The target is a DUF424 domain-containing protein from Candidatus Woesearchaeota.

Target sequence: MLVVRKISYEHGIILVAADKELLGKRFEEAGLQLDLTSPFYEGAETAESELPSLLKKAYITHLVGKRAVEIAIREGIVDRRNVIEVEGIPHAETVCAEA

Starting nanobody, numbered sequentially along the chain: QVQLVESGGGPVEAGGSLRLSCAASGRTSRILTMAWFRQAPGKEREFLSVLWWPIDTTSIADSVKGRFTMSRDPAKITVYLQMNGLKPEDTAVYYCAAAPRFDPILAVRPGFYDDWGQGTQVTVSS

Predicted complex (target, then binder):
Amino acid sequence: MLVVRKISYEHGIILVAADKELLGKRFEEAGLQLDLTSPFYEGAETAESELPSLLKKAYITHLVGKRAVEIAIREGIVDRRNVIEVEGIPHAETVCAEA
Amino acid sequence: QVQLVESGGGPVEAGGSLRLSCAASGRTSRILTMAWFRQAPGKEREFLSVLWWPIDTTSIADSVKGRFTMSRDPAKITVYLQMNGLKPEDTAVYYCAAAPRFDPILAVRPGFYDDWGQGTQVTVSS
């Protein structure tokens, strides 16, 4: 189960997705802080099976957690080499082709 | 190239307030992230706050949470830092920064940002 936030803006959709069990937690490593208490991650409960179609529509994606990131890798949206971990929690962000 | 100009700094008494502004000009359509940092003498730049421009969402460093608030004026491509309850330890040069990237985690690092203002001095006296 994921939590997903969709935000419309002038160039498309910003998709923020996180594994639901990570909400309300904080992780910190090497000066990086992954803070899922932030309103940035407030969204709707979403089945993992829905994420692939949402990823294809998004202009910007921000993904946190093993489930969200692995789905995006499988869909070819995220390159595994670009995944950054904080306390073992993977994170990835993508921006669609630049204008 | 984005040009950033900070203003609003100066001397202030402990317990007082200041509002900093950072106006962006140039290629502002590519800005996705704007942030405030500060640097006290002999120290590294410290992350204070970030605003993700397309979604008007902010995050504040724990060290200043409850005292500092970041906001924007979208009509002017301007961000603000409202600083309340100022302490002598807040004395520093305050910098505005901008990036064409969107990463809430990496945005705490100075190397994330392409463009920086010249800074504005804030001096808090007891």
């Amino acid at each position: 189960m994921l939590v997903v936030r969709k935000i419309s803006y002038e160039h498309g959709i910003i998709l923020v997705a996180a594994d639901k069990e990570l909400l309300g937690k904080r992780f910190e490593e090497a000066g990086l802080q992954l803070d899922l208490t932030s309103p940035f991650y407030e969204g709707a409960e979403t089945a993992e099976s829905e994420l692939p179609s949402l990823l294809k529509k998004a202009y910007i994606t921000h993904l946190v957690g093993k489930r969200a990131v692995e789905i995006a890798i499988r869909e070819g949206i995220v390159d595994r080499r670009n995944v950054i971990e904080v306390e073992g929690i993977p994170h990835a962000e993508t921006v669609c082709a630049e204008a | 190239q984005v040009q950033l100009v900070e203003s609003g700094g100066g001397p202030v008494e402990a317990g007082g307030s200041l509002r900093l502004s950072c106006a962006a000009s140039g290629r502002t359509s590519r800005i996705l992230t704007m942030a405030w940092f500060r640097q006290a003498p002999g120290k590294e730049r410290e992350f204070l706050s970030v605003l993700w421009w397309p979604i008007d969402t902010t995050s504040i460093a724990d060290s200043v949470k409850g005292r500092f608030t970041m906001s924007r004026d979208p009509a002017k491509i301007t961000v603000y830092l409202q600083m309340n309850g100022l302490k002598p330890e807040d004395t520093a040069v305050y910098y505005c920064a901008a990036a064409p990237r969107f990463d809430p985690i990496l945005a705490v690092r100075p190397g994330f940002y392409d463009d920086w203002g010249q800074g504005t001095q804030v001096t808090v006296s007891s």

Every structure and outcome here comes from computation, with no affinity ever measured.

## Trial 1: Positions 55, 105 and 109

What happens to binding if we go with I55->R/I105->L/R109->H in the binder?

Prediction: It gets weaker. The swaps put a positive charge into CDR2 and, in CDR3, reshape a hydrophobic side chain and shorten a basic one. Neither this variant nor the starting design can be placed reliably on the target, so there are no contacts to explain the loss. The start remains the reference, the best design so far.

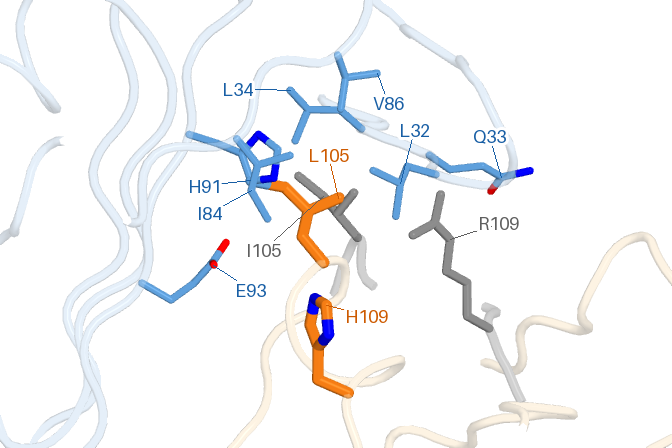
The I105->L and R109->H swaps near target L32, L34, H91 and E93, with old side chains gray, new ones orange and target residues blue. Throughout, dashed lines are the polar contacts of just the one model drawn; only those that persist from model to model count as bonds in the text.

## Trial 2: Position 105

Is the I105->T variant a weaker or stronger partner for the target?

Prediction: Apparently neither. The model does now settle on an arrangement, in which CDR3's T105 rests against target L32 and H91 and hydrogen-bonds to H91. Threonine keeps isoleucine's branching while adding a hydroxyl, which suits a partly polar site, but the reference stays.

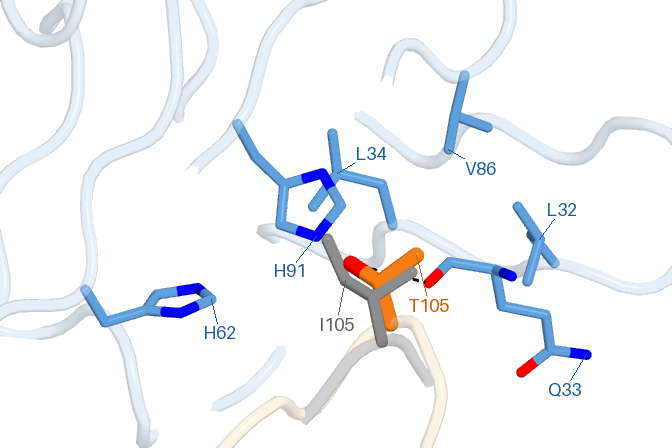
The I105->T swap beside target L32, L34 and H91.

## Trial 3: Positions 32, 55 and 102

Rate L32->G/I55->L/F102->Y: helps, hurts, or neutral?

Prediction: Hurts. The binder loses a side chain in CDR1, reshapes one in CDR2 and gains a hydroxyl in CDR3. Glycine may cost hydrophobic surface or loosen its loop, but the binding arrangement is too uncertain to tell. None is kept.

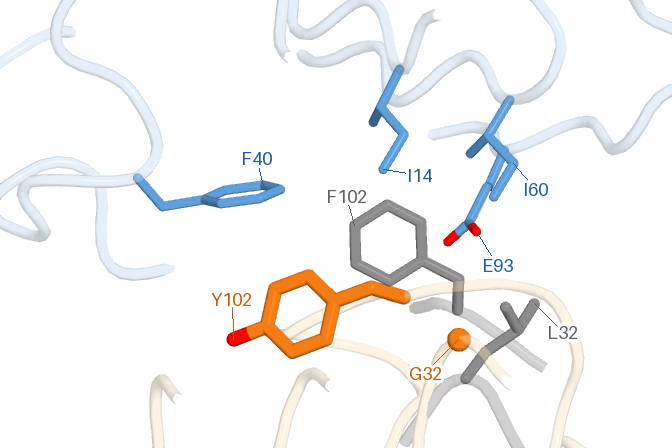
The F102->Y and L32->G swaps near target I14, F40, I60 and E93.

## Trial 4: Positions 104 and 105

Give me a call on P104->S/I105->K: keep, cut, or indifferent?

Prediction: Cut; binding worsens. Serine frees the CDR3 backbone from proline's constraint, and lysine brings a charge to the position that met target L32 in trial 2. Either could be costly, though no dependable model of the complex emerges to show it.

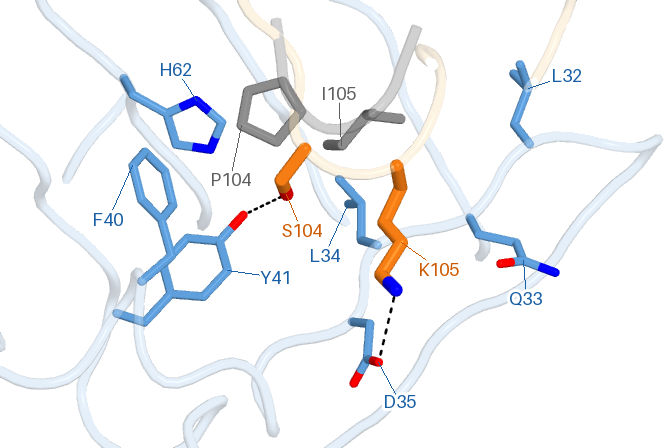
The I105->K and P104->S swaps near target L32, L34, F40 and Y41.

## Trial 5: Positions 55 and 106

What happens to binding with I55->L/L106->R?

Prediction: Nothing really; it's roughly unchanged. A defined complex appears, with binder L55 against target I7 and F40, and binder R106 against target I84. Leucine suits its nonpolar neighbors, and arginine's long carbon stem can lie along a hydrophobic residue. Even so, neither swap is adopted.

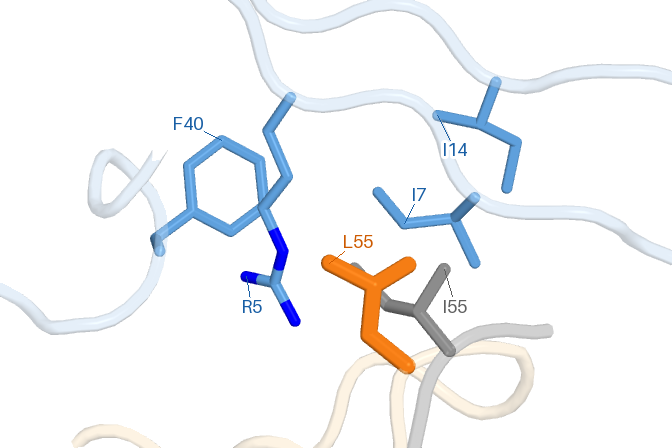
The I55->L swap beside target R5, I7, I14 and F40.

## Trial 6: Position 55

Does I55->F make a weaker or stronger partner?

Prediction: Neither, it seems. The CDR2 ring spreads across target R5, I7, V16 and F40. This largely hydrophobic patch apparently has room for an aromatic side chain without rewarding it, so the reference keeps I55.

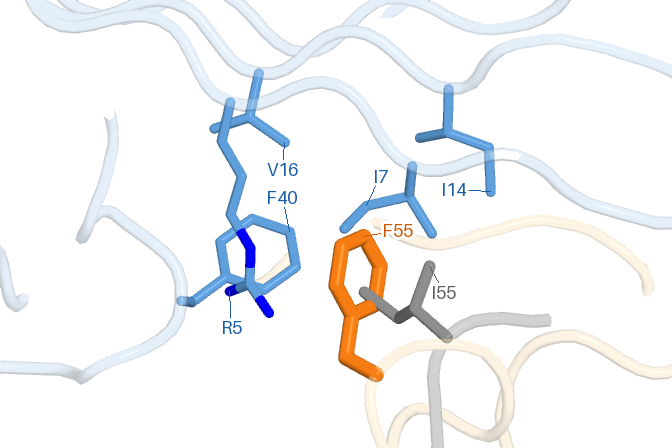
The I55->F swap among target R5, I7, V16 and F40.

## Trial 7: Positions 32 and 103

How does L32->G/D103->I rate: helps, hurts, or neutral?

Prediction: Hurts. CDR1 loses its leucine while CDR3 trades an acid for a branched hydrophobic residue, and the binder's placement stays unresolved. Both variants with binder G32 have fared worse, which casts suspicion on glycine without isolating it. The pair is dropped.

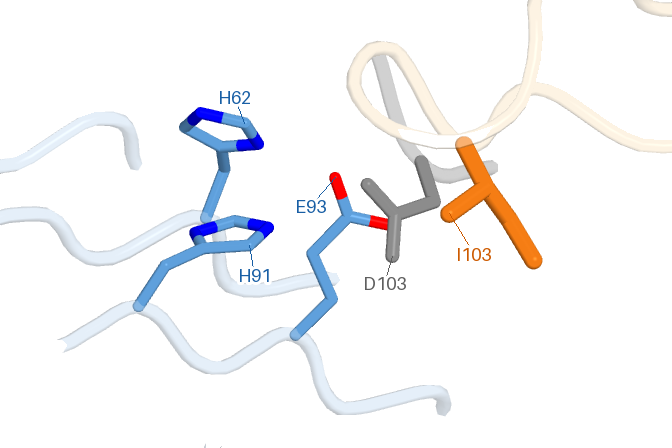
The D103->I swap near target H62, H91 and E93.

## Trial 8: Positions 55, 102 and 106

Keep, cut, or indifferent on I55->L/F102->N/L106->M?

Prediction: Cut; binding weakens. No trustworthy contacts emerge. Binder L55 was part of a neutral pair in trial 5, and methionine preserves the nonpolar character of position 106. Replacing the F102 ring with a small amide is therefore a plausible cause, though an unproven one.

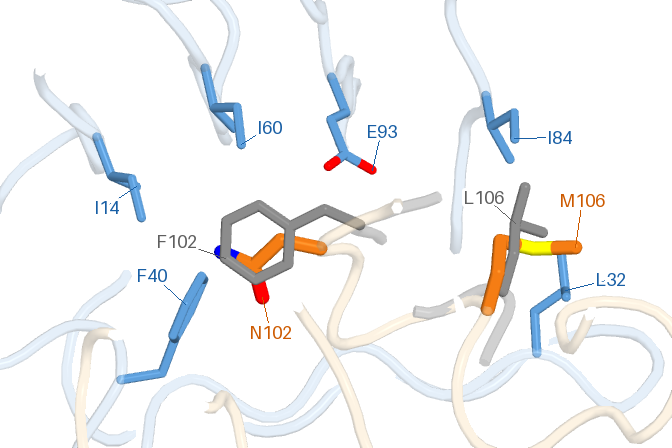
The F102->N and L106->M swaps near target L32, F40, I60 and I84.

## Trial 9: Positions 102, 103 and 106

What becomes of binding if we take F102->G/D103->N/L106->T?

Prediction: It gets weaker. CDR3 gives up a ring, a negative charge and a leucine together, and the model again finds no convincing fit. The loss of hydrophobic bulk may matter, but the effects cannot be separated. The start is still the reference.

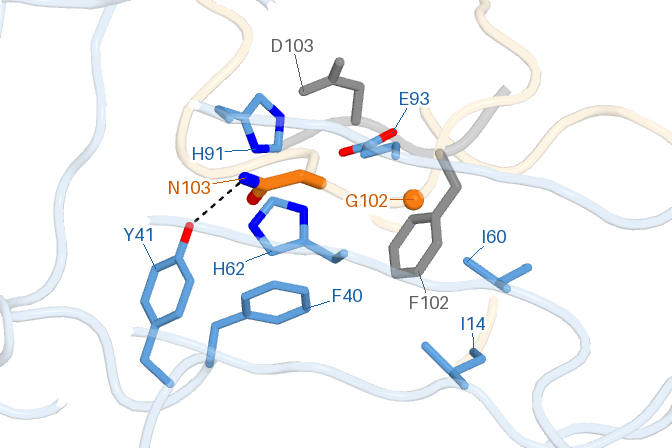
The D103->N and F102->G swaps near target F40, I60, H62 and E93.

## Trial 10: Positions 57, 99 and 104

Is T57->S/A99->S/P104->Y a weaker or stronger partner for the target?

Prediction: Stronger, it appears. The binder now takes up a defined position, with CDR3's Y104 lying against target F40 and hydrogen-bonding to target S38. Tyrosine offers both an aromatic face and a polar tip, matching these neighbors.

Neither S57 in CDR2 nor S99 in CDR3 touches the target consistently. That makes Y104 the likeliest contributor, although the serines could act through loop shape. All three swaps enter the new reference.

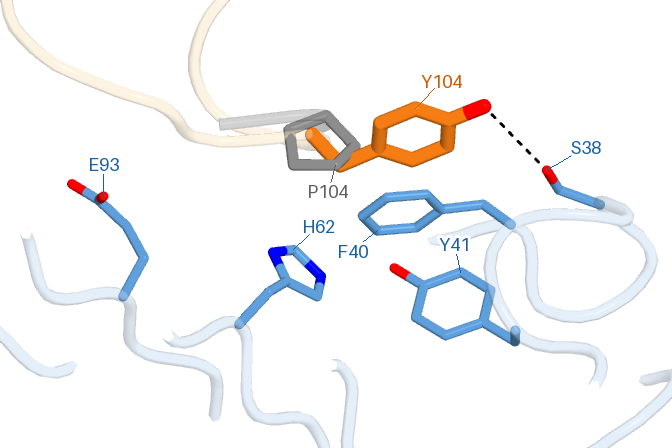
The P104->Y swap beside target S38, F40, H62 and E93.

## Trial 11: Position 105

Rate I105->V: helps, hurts, or neutral?

Prediction: Hurts. Binder I105 reaches target L32, L34 and H91, whereas valine, one carbon shorter, misses L34. Binder L106 also loses touch with target L32, and binder R109 loses its hydrogen bond to the backbone of target A30. The smaller side chain seems to unsettle this stretch of CDR3, and the reference is unchanged.

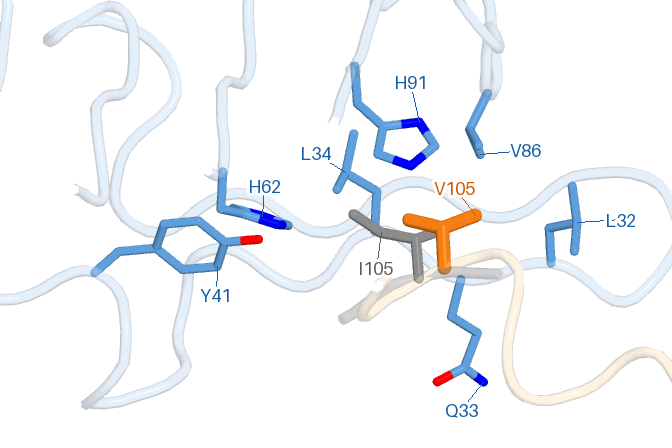
The I105->V swap beside target L32, L34 and H91.

## Trial 12: Positions 103 and 105

Give me a call on D103->L/I105->V: keep, cut, or indifferent?

Prediction: Keep; binding improves greatly. Binder D103 sat against target E93, bringing two negative charges together, while uncharged L103 only grazes it. V105 now reaches target L32, L34 and H91, and its backbone hydrogen-bonds to E93. Binder L32 also gains contact with target I60.

Since valine alone hurt, the comparison with trial 11 credits D103->L, probably for relieving repulsion and letting the loop seat better. Removing the acid is no guarantee, as trials 7 and 9 did so in the starting design, alongside other swaps, and fared worse. Both swaps join the reference.

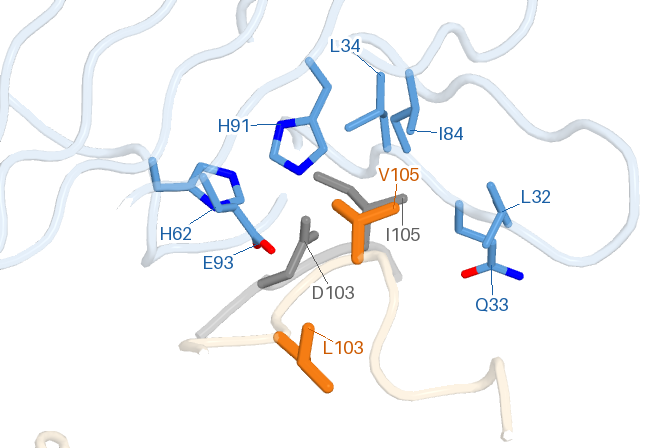
The I105->V and D103->L swaps near target L32, L34, H91 and E93.

## Trial 13: Position 104

What happens to binding if we go with Y104->Q?

Prediction: It gets much weaker. Like the tyrosine, Q104 touches target F40 and H62 and hydrogen-bonds through its backbone to E93. Nearby, binder L103 gains contact and a backbone hydrogen bond with E93, while V105 loses its own bond there and picks up target Q33. Binder L32 slips off target V95.

These shifts hardly explain so large a drop. A flexible amide probably covers F40 and H62 less well than a broad, rigid ring. Y104 stays.

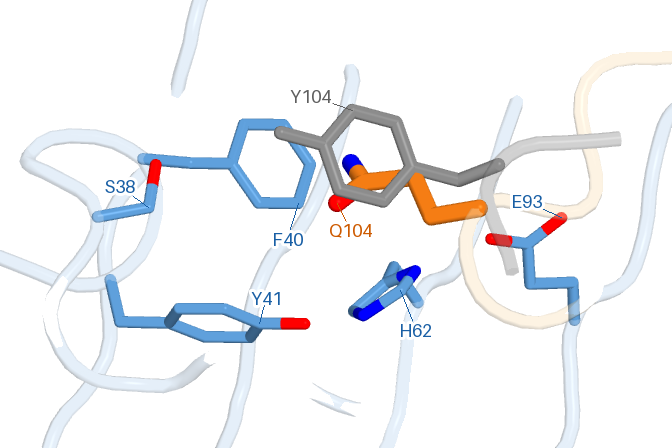
The Y104->Q swap beside target F40, H62 and E93.

## Trial 14: Positions 32, 104 and 109

Is L32->Y/Y104->F/R109->Q a weaker or stronger partner?

Prediction: Far weaker, it appears. In the reference, binder L32 nestles against target I60 and V95, Y104 covers target F40 and H62, and R109 touches target L32 while hydrogen-bonding to the A30 backbone. With all three changed, the model can no longer place the binder reliably. Crowding at 32, the missing hydroxyl at 104 or shorter reach at 109 could each contribute. All are discarded.

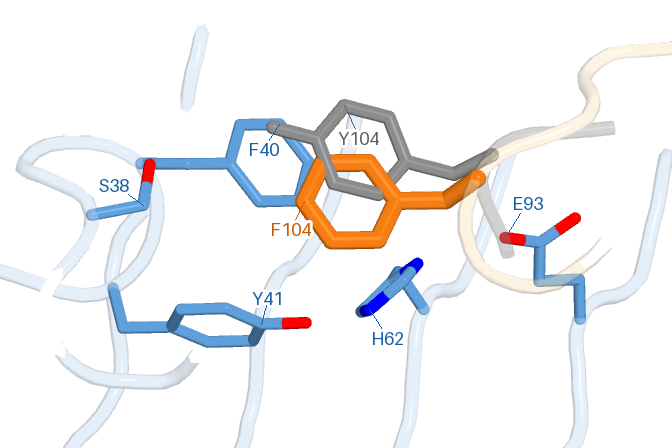
The Y104->F swap near target S38, F40, H62 and E93.

## Trial 15: Positions 104 and 109

Does Y104->F/R109->F help, hurt, or leave things alone?

Prediction: Hurts badly. The binding arrangement becomes uncertain again, this time with binder L32 intact. Phenylalanine keeps the ring at 104 but lacks the hydroxyl, and at 109 it cannot donate arginine's side-chain hydrogen bonds. Both F104 variants also remove R109, so we cannot tell which loss matters more. The reference keeps both residues.

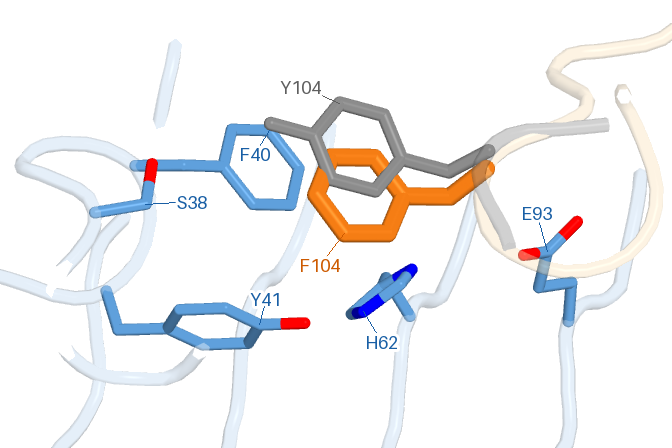
The Y104->F swap with target S38, F40, Y41 and H62 nearby.

## Trial 16: Position 100

What's your call on P100->K: keep, cut, or indifferent?

Prediction: Keep; binding improves. Proline and lysine both merely brush target V95, so direct contact does not explain the gain. Further along CDR3, F102 now meets target E93 and the L103 backbone hydrogen-bonds to it, while V105 gives up its E93 bond and its contact with target L32. Removing proline may let the loop settle differently. This variant becomes the reference.

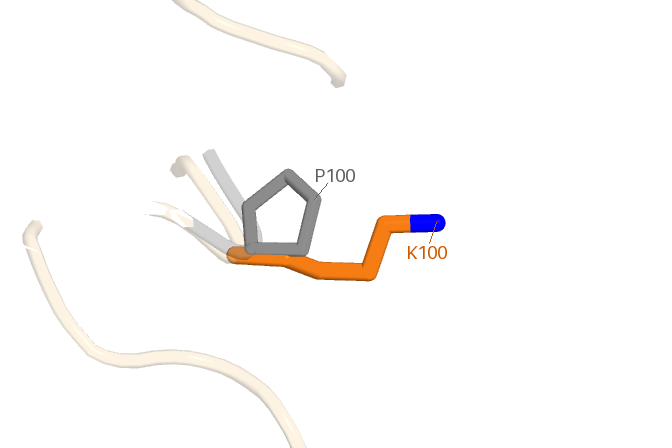
The P100->K swap, with no target residue close enough to be drawn.

## What the target wants

The best design carries T57->S/A99->S/P100->K/D103->L/P104->Y/I105->V. It is predicted to bind far better than the start, with a confidently modelled interface.

Its sequence: QVQLVESGGGPVEAGGSLRLSCAASGRTSRILTMAWFRQAPGKEREFLSVLWWPIDSTSIADSVKGRFTMSRDPAKITVYLQMNGLKPEDTAVYYCAASKRFLYVLAVRPGFYDDWGQGTQVTVSS

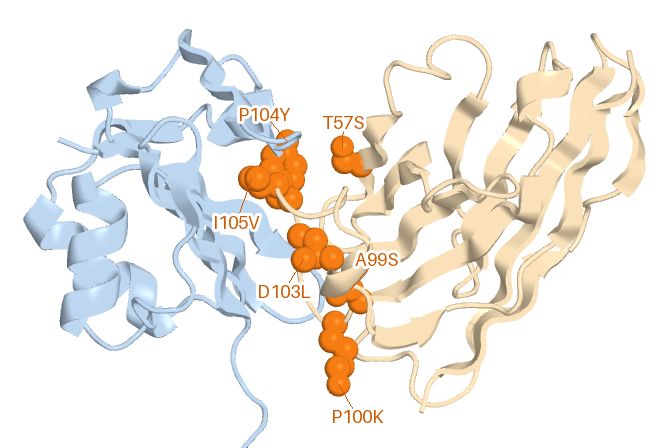
The whole final complex, with the target pale blue, the binder pale orange and side chains that differ from the start as orange spheres.

The predictions favor a largely hydrophobic CDR3 at the center of the interface. Binder F102 meets target F40, I60 and E93, and Y104 covers F40 and H62. Aliphatic side chains follow, with V105 against target L34 and H91, and L106 against target L32 and I84. Tyrosine at 104 is strongly preferred to glutamine, while valine at 105 is supported only alongside L103.

Around the target's acidic E93, the models favor uncharged leucine at 103, with backbone hydrogen bonds from binder L103 and Y104. They also prefer lysine to proline at 100, probably for indirect reasons.

The other loops add support. In CDR1, L32 rests on target I60 and V95, and R30, never varied, forms a salt bridge with target E98. In CDR2, P54 meets target Y9 and I55 meets I7 and F40, where a larger ring brought no predicted gain in the starting design.

Above all, the predictions argue against an acid at 103 and against trading the ring at 104 for an amide. More tentatively, because those swaps came only in groups, they favor retaining binder L32, F102, the Y104 hydroxyl and R109, which bonds to the target's A30 backbone.